# Reading an antibody interface on a DUF2188 protein

An aspartate, flanked by an arginine and a histidine in a highly charged loop, is the landmark of this site on a DUF2188 domain-containing protein from Bacillaceae. The binder is an antibody Fv. All structures and binding changes here are computed predictions, not experimental observations.

Target: MEAKIFHVVPNEEKNKWDIKIEGRDHAEKTFDKKDIATDEARKLADEARPSQVVLHRENGEIEDVSKYSTNG

Starting Fv: VH: QVQLVESGPGRVKPSQTLSLTCTVSGDSISNGNVQWNWIRQPAGKELEWIGRIDNLEITTYNPSLKSRVTISVDRSKNEFSLTLNSVTAADTAVYFCGRQKLFGYFDYWGQGTLVTVSS VL: AIQMTQSPSTLSASVGDRVTITCRASQDISSYLAWYQQKPGKAPKLLIYDASTLQSGVPTRFSGSGSGTEFTLTISSLQPDDFASYYCQQSYEYWTFGRGTKVEIK

A model of the two together, with the target as the first chain:
């Protein structure tokens, strides 16, 4: 079973944060703050195990990857 | 100016392994805002996405090819590579490397290299 | 997988003609569509992204329109440099390309 990957990424204007699923250009959810988007992405990942959350910096660079295993 | 250049053999025998390298200039292979892709085009047929690799070396492959494909990076040479195992005549195509804006469009492409699978 | 159907497959036109190429998606892809130009022996070149946004350096005679399932690339006055093949590509879910439209000299 392929792991679902959730990205927390700044929007184009860099004033909001999107949750995007790997392979999709469109946002699933958008939030005003990174910490809120991160919490929601972790909740989605926990519900969709096996999964990953990929955090991006404000400049778009990948910052961190958290893995959510099937047995977790 | 971002440039991508494919290199590798133009001919591979059936059942052998196709190996290609894409050399990147004008950008870093470690750029976290883009993804590095292999795309191919058989003669007279549509473009087919093969797979990609990101700056954390996480790979994603086209399911139809996944069992035979490996994509890797060489950060010291600013390159990424494609390995396709067990080739057949159906794998004859022009192979392109491409830079992709995160999950979107491909803004820079290499000029392509023809790989012919024949005895 | 989202299928992209382009029409026509081949189009004969003269310099100065208005050329219209269509691309249909098998499901709603909002505006997540790009158009590429490809000349023989060359790599595709990005023309339009997000359905209607012109890439930097692309002549304004190119325009894109559409959303949902139906998309159009228009060349308002065909130039000699525009005889090429044109491909659409969706990015709504992974990345699939249309089969292309070859624009030939009449």
């Amino acid at each position: 079973m392929e792991a679902k990957i959730f990205h927390v990424v700044p929007n184009e204007e860099k004033n909001k944060w999107d949750i995007k699923i790997e392979g999709r250009d469109h946002a699933e959810k958008t939030f005003d703050k990174k910490d809120i988007a991160t919490d929601e992405a972790r909740k989605l990942a926990d519900e969709a195990r096996p999964s990953q959350v990929v955090l991006h910096r404000e400049n778009g660079e990948i910052e961190d990857v958290s893995k959510y295993s099937t047995n977790g | 100016q971002v440039q991508l250049v494919e290199s590798g053999p133009g001919r591979v025998k059936p059942s052998q392994t196709l190996s290609l390298t894409c050399t990147v200039s004008g950008d870093s292979i470690s750029n976290g805002n883009v993804q590095w892709n292999w795309i191919r085009q058989p003669a007279g047929k549509e473009l087919e996405w093969i797979g990609r690799i990101d700056n954390l070396e996480i790979t994603t492959y086209n399911p139809s090819l996944k069992s035979r494909v490996t994509i890797s990076v060489d950060r010291s040479k600013n390159e990424f590579s494609l390995t396709l195992n067990s080739v057949t005549a159906a794998d004859t195509a022009v192979y392109f490397c491409g830079r992709q804006k995160l999950f979107g469009y491909f803004d820079y492409w290499g000029q392509g290299t023809l790989v012919t699978v024949s005895s | 997988a989202i299928q992209m159907t382009q029409s026509p497959s081949t189009l004969s036109a003269s310099v100065g003609d208005r050329v219209t190429i269509t691309c249909r998606a098998s499901q709603d892809i909002s505006s997540y569509l790009a158009w590429y130009q490809q000349k023989p022996g060359k790599a595709p070149k990005l023309l339009i992204y997000d359905a209607s946004t012109l890439q930097s350096g692309v002549p304004t005679r190119f325009s894109g329109s559409g959303s949902g399932t139906e998309f159009t690339l228009t060349i308002s006055s065909l130039q000699p440099d525009d005889f090429a093949s044109y491909y659409c590509q969706q990015s709504y879910e992974y990345w699939t390309f249309g089969r292309g439209t070859k624009v030939e000299i009449k």

Binder residues carry H: or L: for the heavy or light chain, and target residues have no prefix. Numbering runs sequentially along each chain, not by an antibody scheme.

At the start, CDR-L3 follows the loop from Gly23 to His26. L:Ser91 hydrogen-bonds to Asp25, and L:Glu93 pairs with Arg24. H:Phe103 lies against the same loop and His7, while CDR-H1 and CDR-H2 reach a second loop at Gly60 and Ile62. Each mutant is built on the current lead, initially this Fv.

## The Asp25 loop and its heavy-chain neighbours

H:Arg52Gly + H:Ile58Val + L:Ser91Ala likely makes a far poorer binder than the current lead. No reliable pose emerges, so we have only the old contacts to go on. The replacements remove the arginine that pairs with Glu22 and the serine hydroxyl beside Asp25, and shorten a marginally involved isoleucine. Their costs cannot be separated.

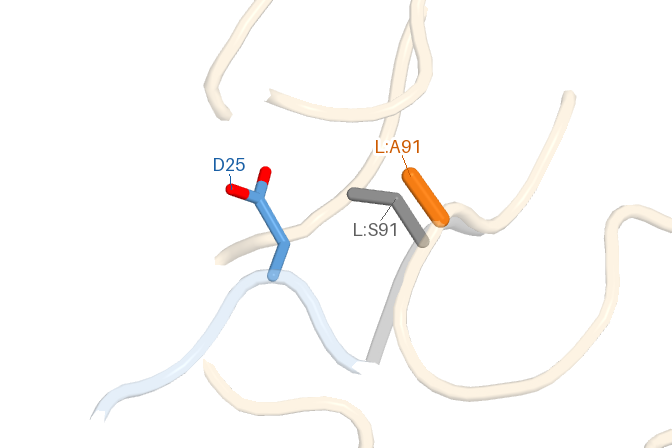
L:Ser91Ala beside Asp25, overlaid on the earlier pose, with the old side chain gray, the new one orange and the target blue. Throughout, dashed lines are the polar contacts of just the one model drawn; only those that persist from model to model count as bonds in the text.

The H:Gly32Tyr + H:Phe103Tyr mutant is predicted to bind less tightly than the lead. The Fv sits differently: H:Tyr103 meets His26, whereas phenylalanine covers His7 and Glu22 through Arg24, and H:Tyr32 finds no stable partner. The extra hydroxyl at H:103 may suit the original niche poorly, though either replacement could move the antibody.

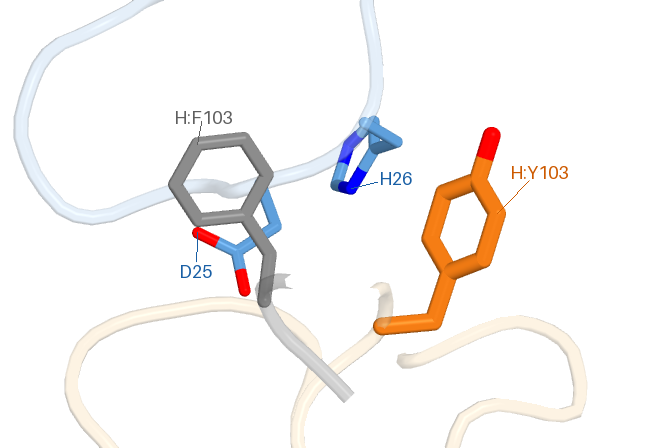
H:Phe103Tyr near Asp25 and His26, with the old binder overlaid on the new pose.

Against the target, H:Gly32Tyr + H:Thr60Ser + H:Phe103Leu is expected to perform far worse, and its placement is uncertain. Leucine lacks the broad, flat face that phenylalanine offers the loop. Serine could in principle keep the hydrogen bond from H:Thr60 to Glu22, but we cannot tell whether it does.

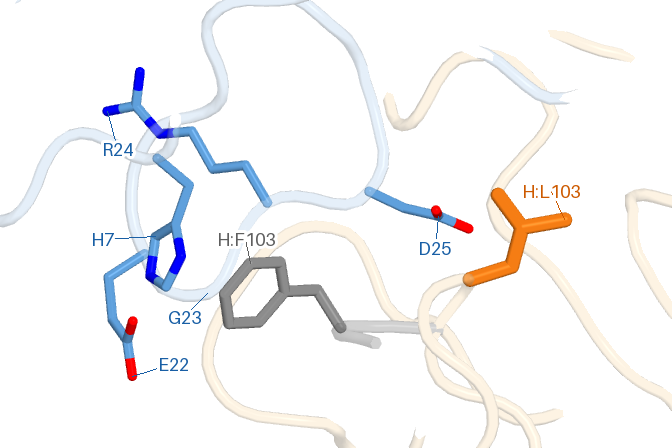
H:Phe103Leu on the earlier pose, beside His7 and Glu22 through Asp25.

H:Asn33Glu + L:Ser91Asn is likely a poorer binder than the lead, again without a dependable pose. Glutamate replaces a neutral contact with Gly60, and might be repelled by nearby Glu58 and Glu61. Asparagine needs more room than serine at Asp25.

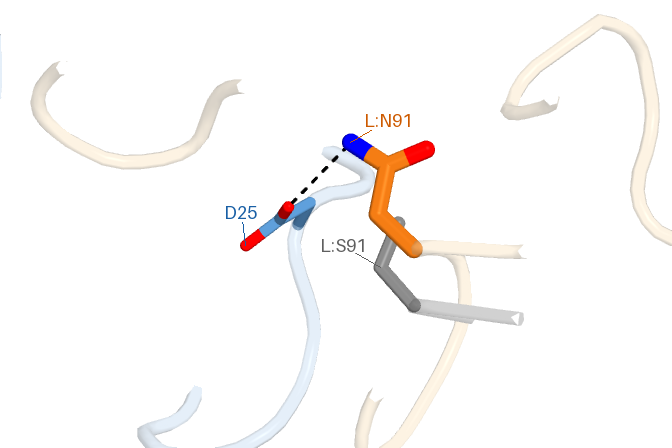
L:Ser91Asn next to Asp25.

## The heavy chain along Asn59 to Ile62

The H:Asn33Arg + H:Lys101Arg + L:Tyr94Phe mutant is predicted to bind more tightly and becomes the current lead. H:Arg33 spans Asn59, Gly60 and Glu61, where asparagine reaches only Gly60. H:Gly32 gains a backbone hydrogen bond to Ile62, although H:Asn55 slips off that residue. H:Arg101, like the lysine, has no regular partner, and L:Phe94 preserves the contacts with Gly23. A long cation on an acidic loop is a plausible explanation, but it is not tested alone.

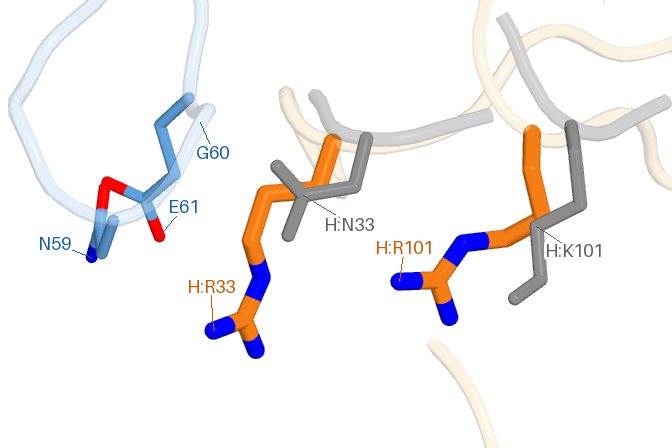
H:Asn33Arg and H:Lys101Arg, with Asn59, Gly60 and Glu61.

H:Gly32Tyr + H:Asp54Leu + L:Phe94Tyr is expected to perform worse than this lead. H:Tyr32 trades the backbone bond to Ile62 for packing along Asn59 to Glu61. H:Leu54 still touches Ile62, and L:Tyr94 still holds Gly23. Elsewhere H:Arg33 loses Glu61, H:Leu56 loses Ile62 and H:Leu102 loses Val9, which may outweigh the new packing.

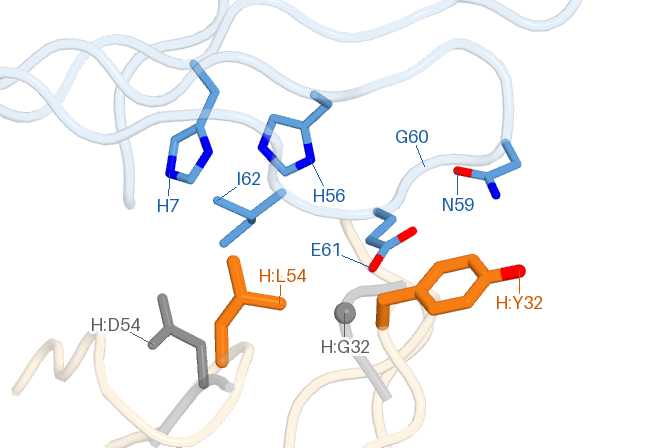
H:Gly32Tyr and H:Asp54Leu, with His7, His56 and Asn59 through Ile62.

H:Arg33Leu + H:Phe103Leu + L:Tyr32Asp likely gives a far poorer binder, with no trustworthy pose. It gives up the arginine along Asn59 to Glu61 and aromatic rings that meet the Asp25 loop. It also puts a carboxylate where tyrosine lies against Asp25 and His26, inviting repulsion from the target's aspartate.

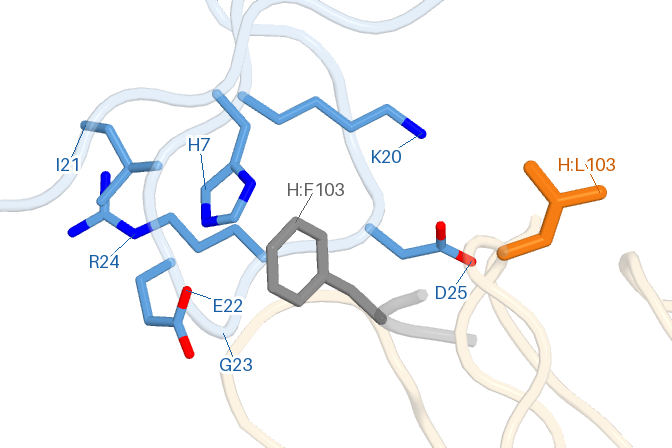
H:Phe103Leu on the earlier pose, beside His7 and Lys20 through Asp25.

The H:Gly32Tyr + L:Phe94Tyr mutant is predicted to bind far less tightly than the lead. It cannot be placed reliably, so the fate of the backbone bonds to Ile62 and Gly23 is unknown. The same pair fares less badly with H:Asp54Leu, suggesting that leucine helps in this background.

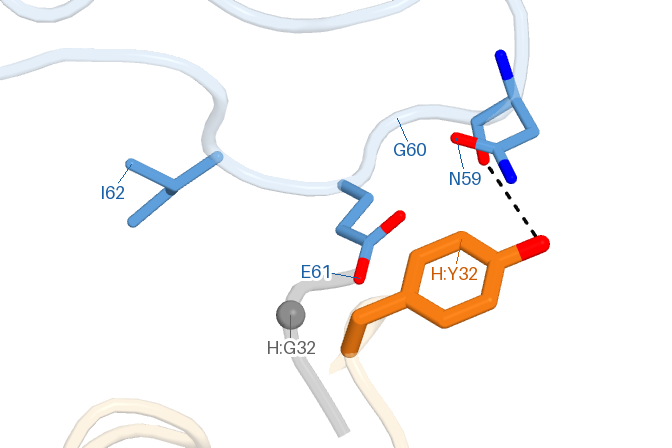
H:Gly32Tyr beside Asn59 through Ile62.

Against the target, H:Arg52Gly + H:Asp54Leu + L:Phe94Tyr is expected to perform better, and all three replacements carry forward. The contacts do not explain it well. The H:Arg52 salt bridge to Glu22 disappears, H:Leu54 leaves Ile62 and merely grazes His7, and L:Tyr94 keeps Gly23. H:Asn55 regains Ile62 as H:Gly32 and H:Leu56 let go of it. Removing a carboxylate near an acidic surface may help, and the salt bridge is evidently dispensable here.

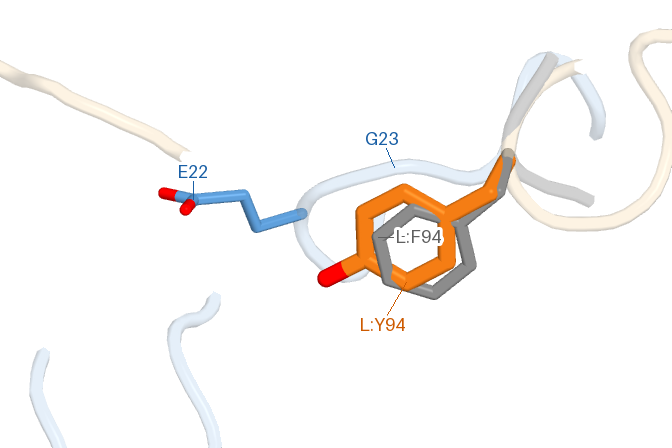
L:Phe94Tyr beside Glu22 and Gly23.

## CDR-L3 at Asp25 and His26

H:Gly32Tyr + L:Ser91Arg is likely a far poorer binder than the new lead. L:Arg91 keeps the backbone bond to Asp25 and replaces serine's other hydrogen bond with a salt bridge, while H:Tyr32 settles against Gly60 and Glu61. However, H:Phe103 loses Glu22 and Gly23. I suspect that arginine's bulk disturbs the neighbouring fit more than its charge can repay.

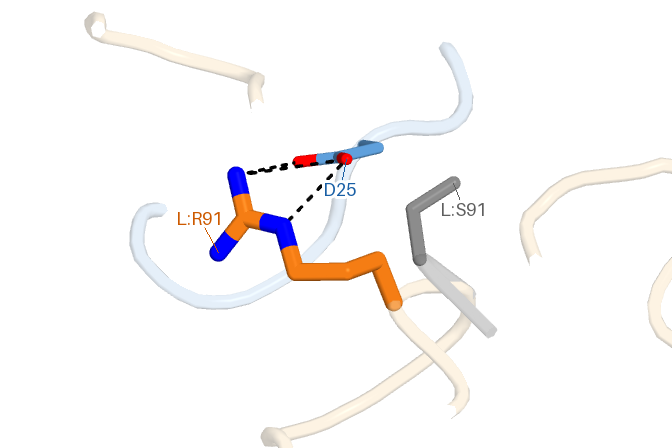
L:Ser91Arg next to Asp25.

The H:Thr59Ala + H:Leu102Pro + L:Tyr92His mutant is predicted to bind less tightly. L:His92 stays against His26 but lacks the backbone hydrogen bond seen with tyrosine. Alanine gives up a glancing contact with Glu22. Proline, like leucine, only brushes Lys20 and Asp25, though it could also constrain CDR-H3.

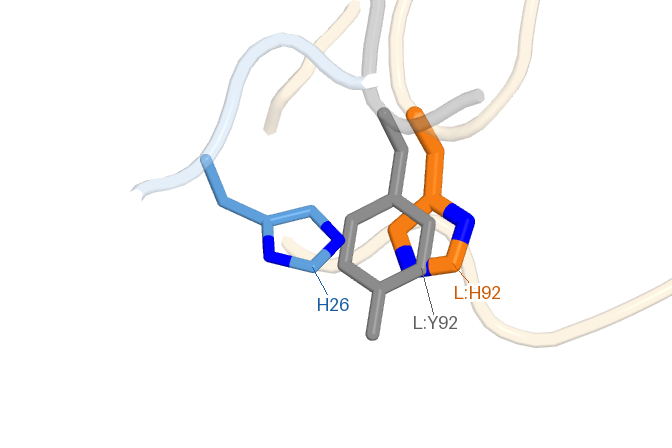
L:Tyr92His next to His26.

H:Asn55Gly + L:Ser91Asn is expected to perform worse than the lead. L:Asn91 reproduces serine's interactions with Asp25, so the visible loss is at H:55, where glycine has no side chain to lay against Ile62. A subtler cost from the larger residue at L:91 remains possible.

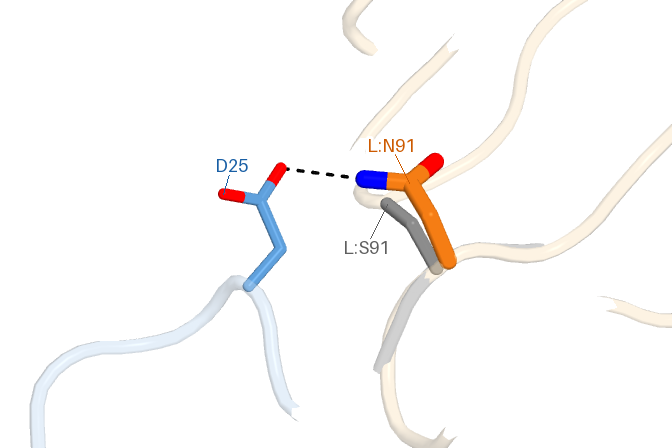
L:Ser91Asn with the target's Asp25.

## The CDR1 loops and CDR-H3

H:Gly32Tyr + H:Glu57Val likely makes a better binder and becomes the current lead. Tyrosine covers Asn59 through Glu61, a stretch that glycine only skims. H:Asn55 gains a hydrogen bond to the Ile62 backbone, and H:Leu102 returns to Val9. Neither residue at H:57 holds the target, but losing a negative charge may ease longer-range repulsion. Given the earlier mutants containing H:Tyr32, any benefit from that ring seems to depend on its surroundings.

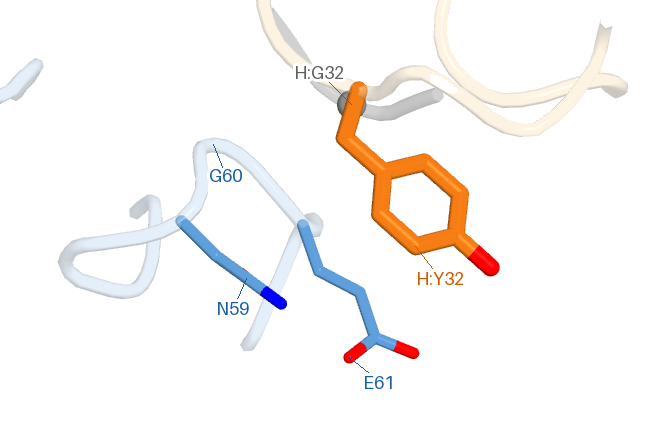
H:Gly32Tyr with Asn59, Gly60 and Glu61.

The H:Leu54Gln + H:Gly104Thr + L:Ser91Asp mutant is predicted to bind far less tightly, and has no convincing pose. Aspartate would confront Asp25 with a like charge where serine offers a hydrogen bond, and threonine adds bulk close by. Glutamine makes a light contact near His7 and His56 more polar, with unknown effect.

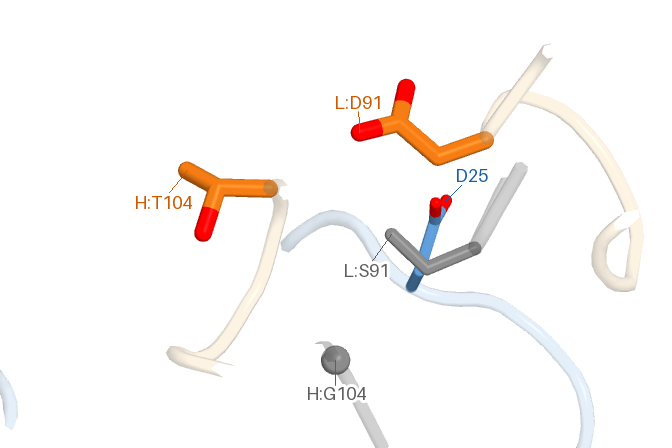
L:Ser91Asp and H:Gly104Thr around Asp25.

Against the target, H:Asn55Gly + H:Arg101Gln + L:Tyr32Asn is expected to perform far worse. Glycine loses the hydrogen bonds to the Gly60 and Ile62 backbone, and glutamine loses the salt bridge that H:Arg101 makes with Glu12 in this lead. L:Asn32 still touches Asp25 and swaps packing on His26 for a hydrogen bond, while L:Tyr92 loses its own bond to His26. The cost is probably spread across these patches.

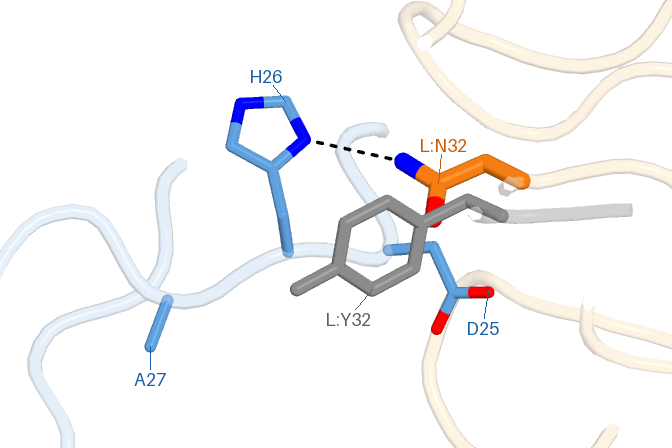
L:Tyr32Asn beside Asp25, His26 and Ala27.

## The whole interface

The best design carries H:Gly32Tyr + H:Asn33Arg + H:Arg52Gly + H:Asp54Leu + H:Glu57Val + H:Lys101Arg, with the light chain back at its starting sequence. It is predicted to bind far better than the starting Fv, with a confidently modelled interface.

Final Fv: VH: QVQLVESGPGRVKPSQTLSLTCTVSGDSISNYRVQWNWIRQPAGKELEWIGGILNLVITTYNPSLKSRVTISVDRSKNEFSLTLNSVTAADTAVYFCGRQRLFGYFDYWGQGTLVTVSS VL: AIQMTQSPSTLSASVGDRVTITCRASQDISSYLAWYQQKPGKAPKLLIYDASTLQSGVPTRFSGSGSGTEFTLTISSLQPDDFASYYCQQSYEYWTFGRGTKVEIK

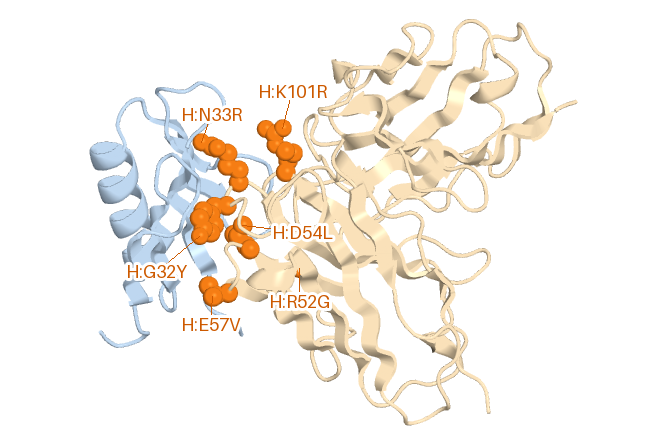
The final complex, with the target pale blue, the binder pale orange and side chains that differ from the start as orange spheres.

At the Asp25 loop, the predictions favor a small, neutral hydrogen-bonding serine at L:91, surrounded by aromatic packing from H:Phe103, L:Tyr32 and L:Tyr92. Position L:94 holds Gly23 with either tyrosine or phenylalanine. Along Glu58 to Ile62, they favor a long cation at H:33, an asparagine at H:55 to bond with the target backbone and, in a suitable background, tyrosine at H:32. Arginine at H:101 can reach Glu12, and uncharged residues at H:54 and H:57 appear to suit this acidic surface.

The predictions disfavor combinations that replace L:Ser91 or H:Phe103, strip H:55 to glycine, or bring carboxylates toward either loop. Because every mutant combines replacements, these preferences are inferences to check in each new background.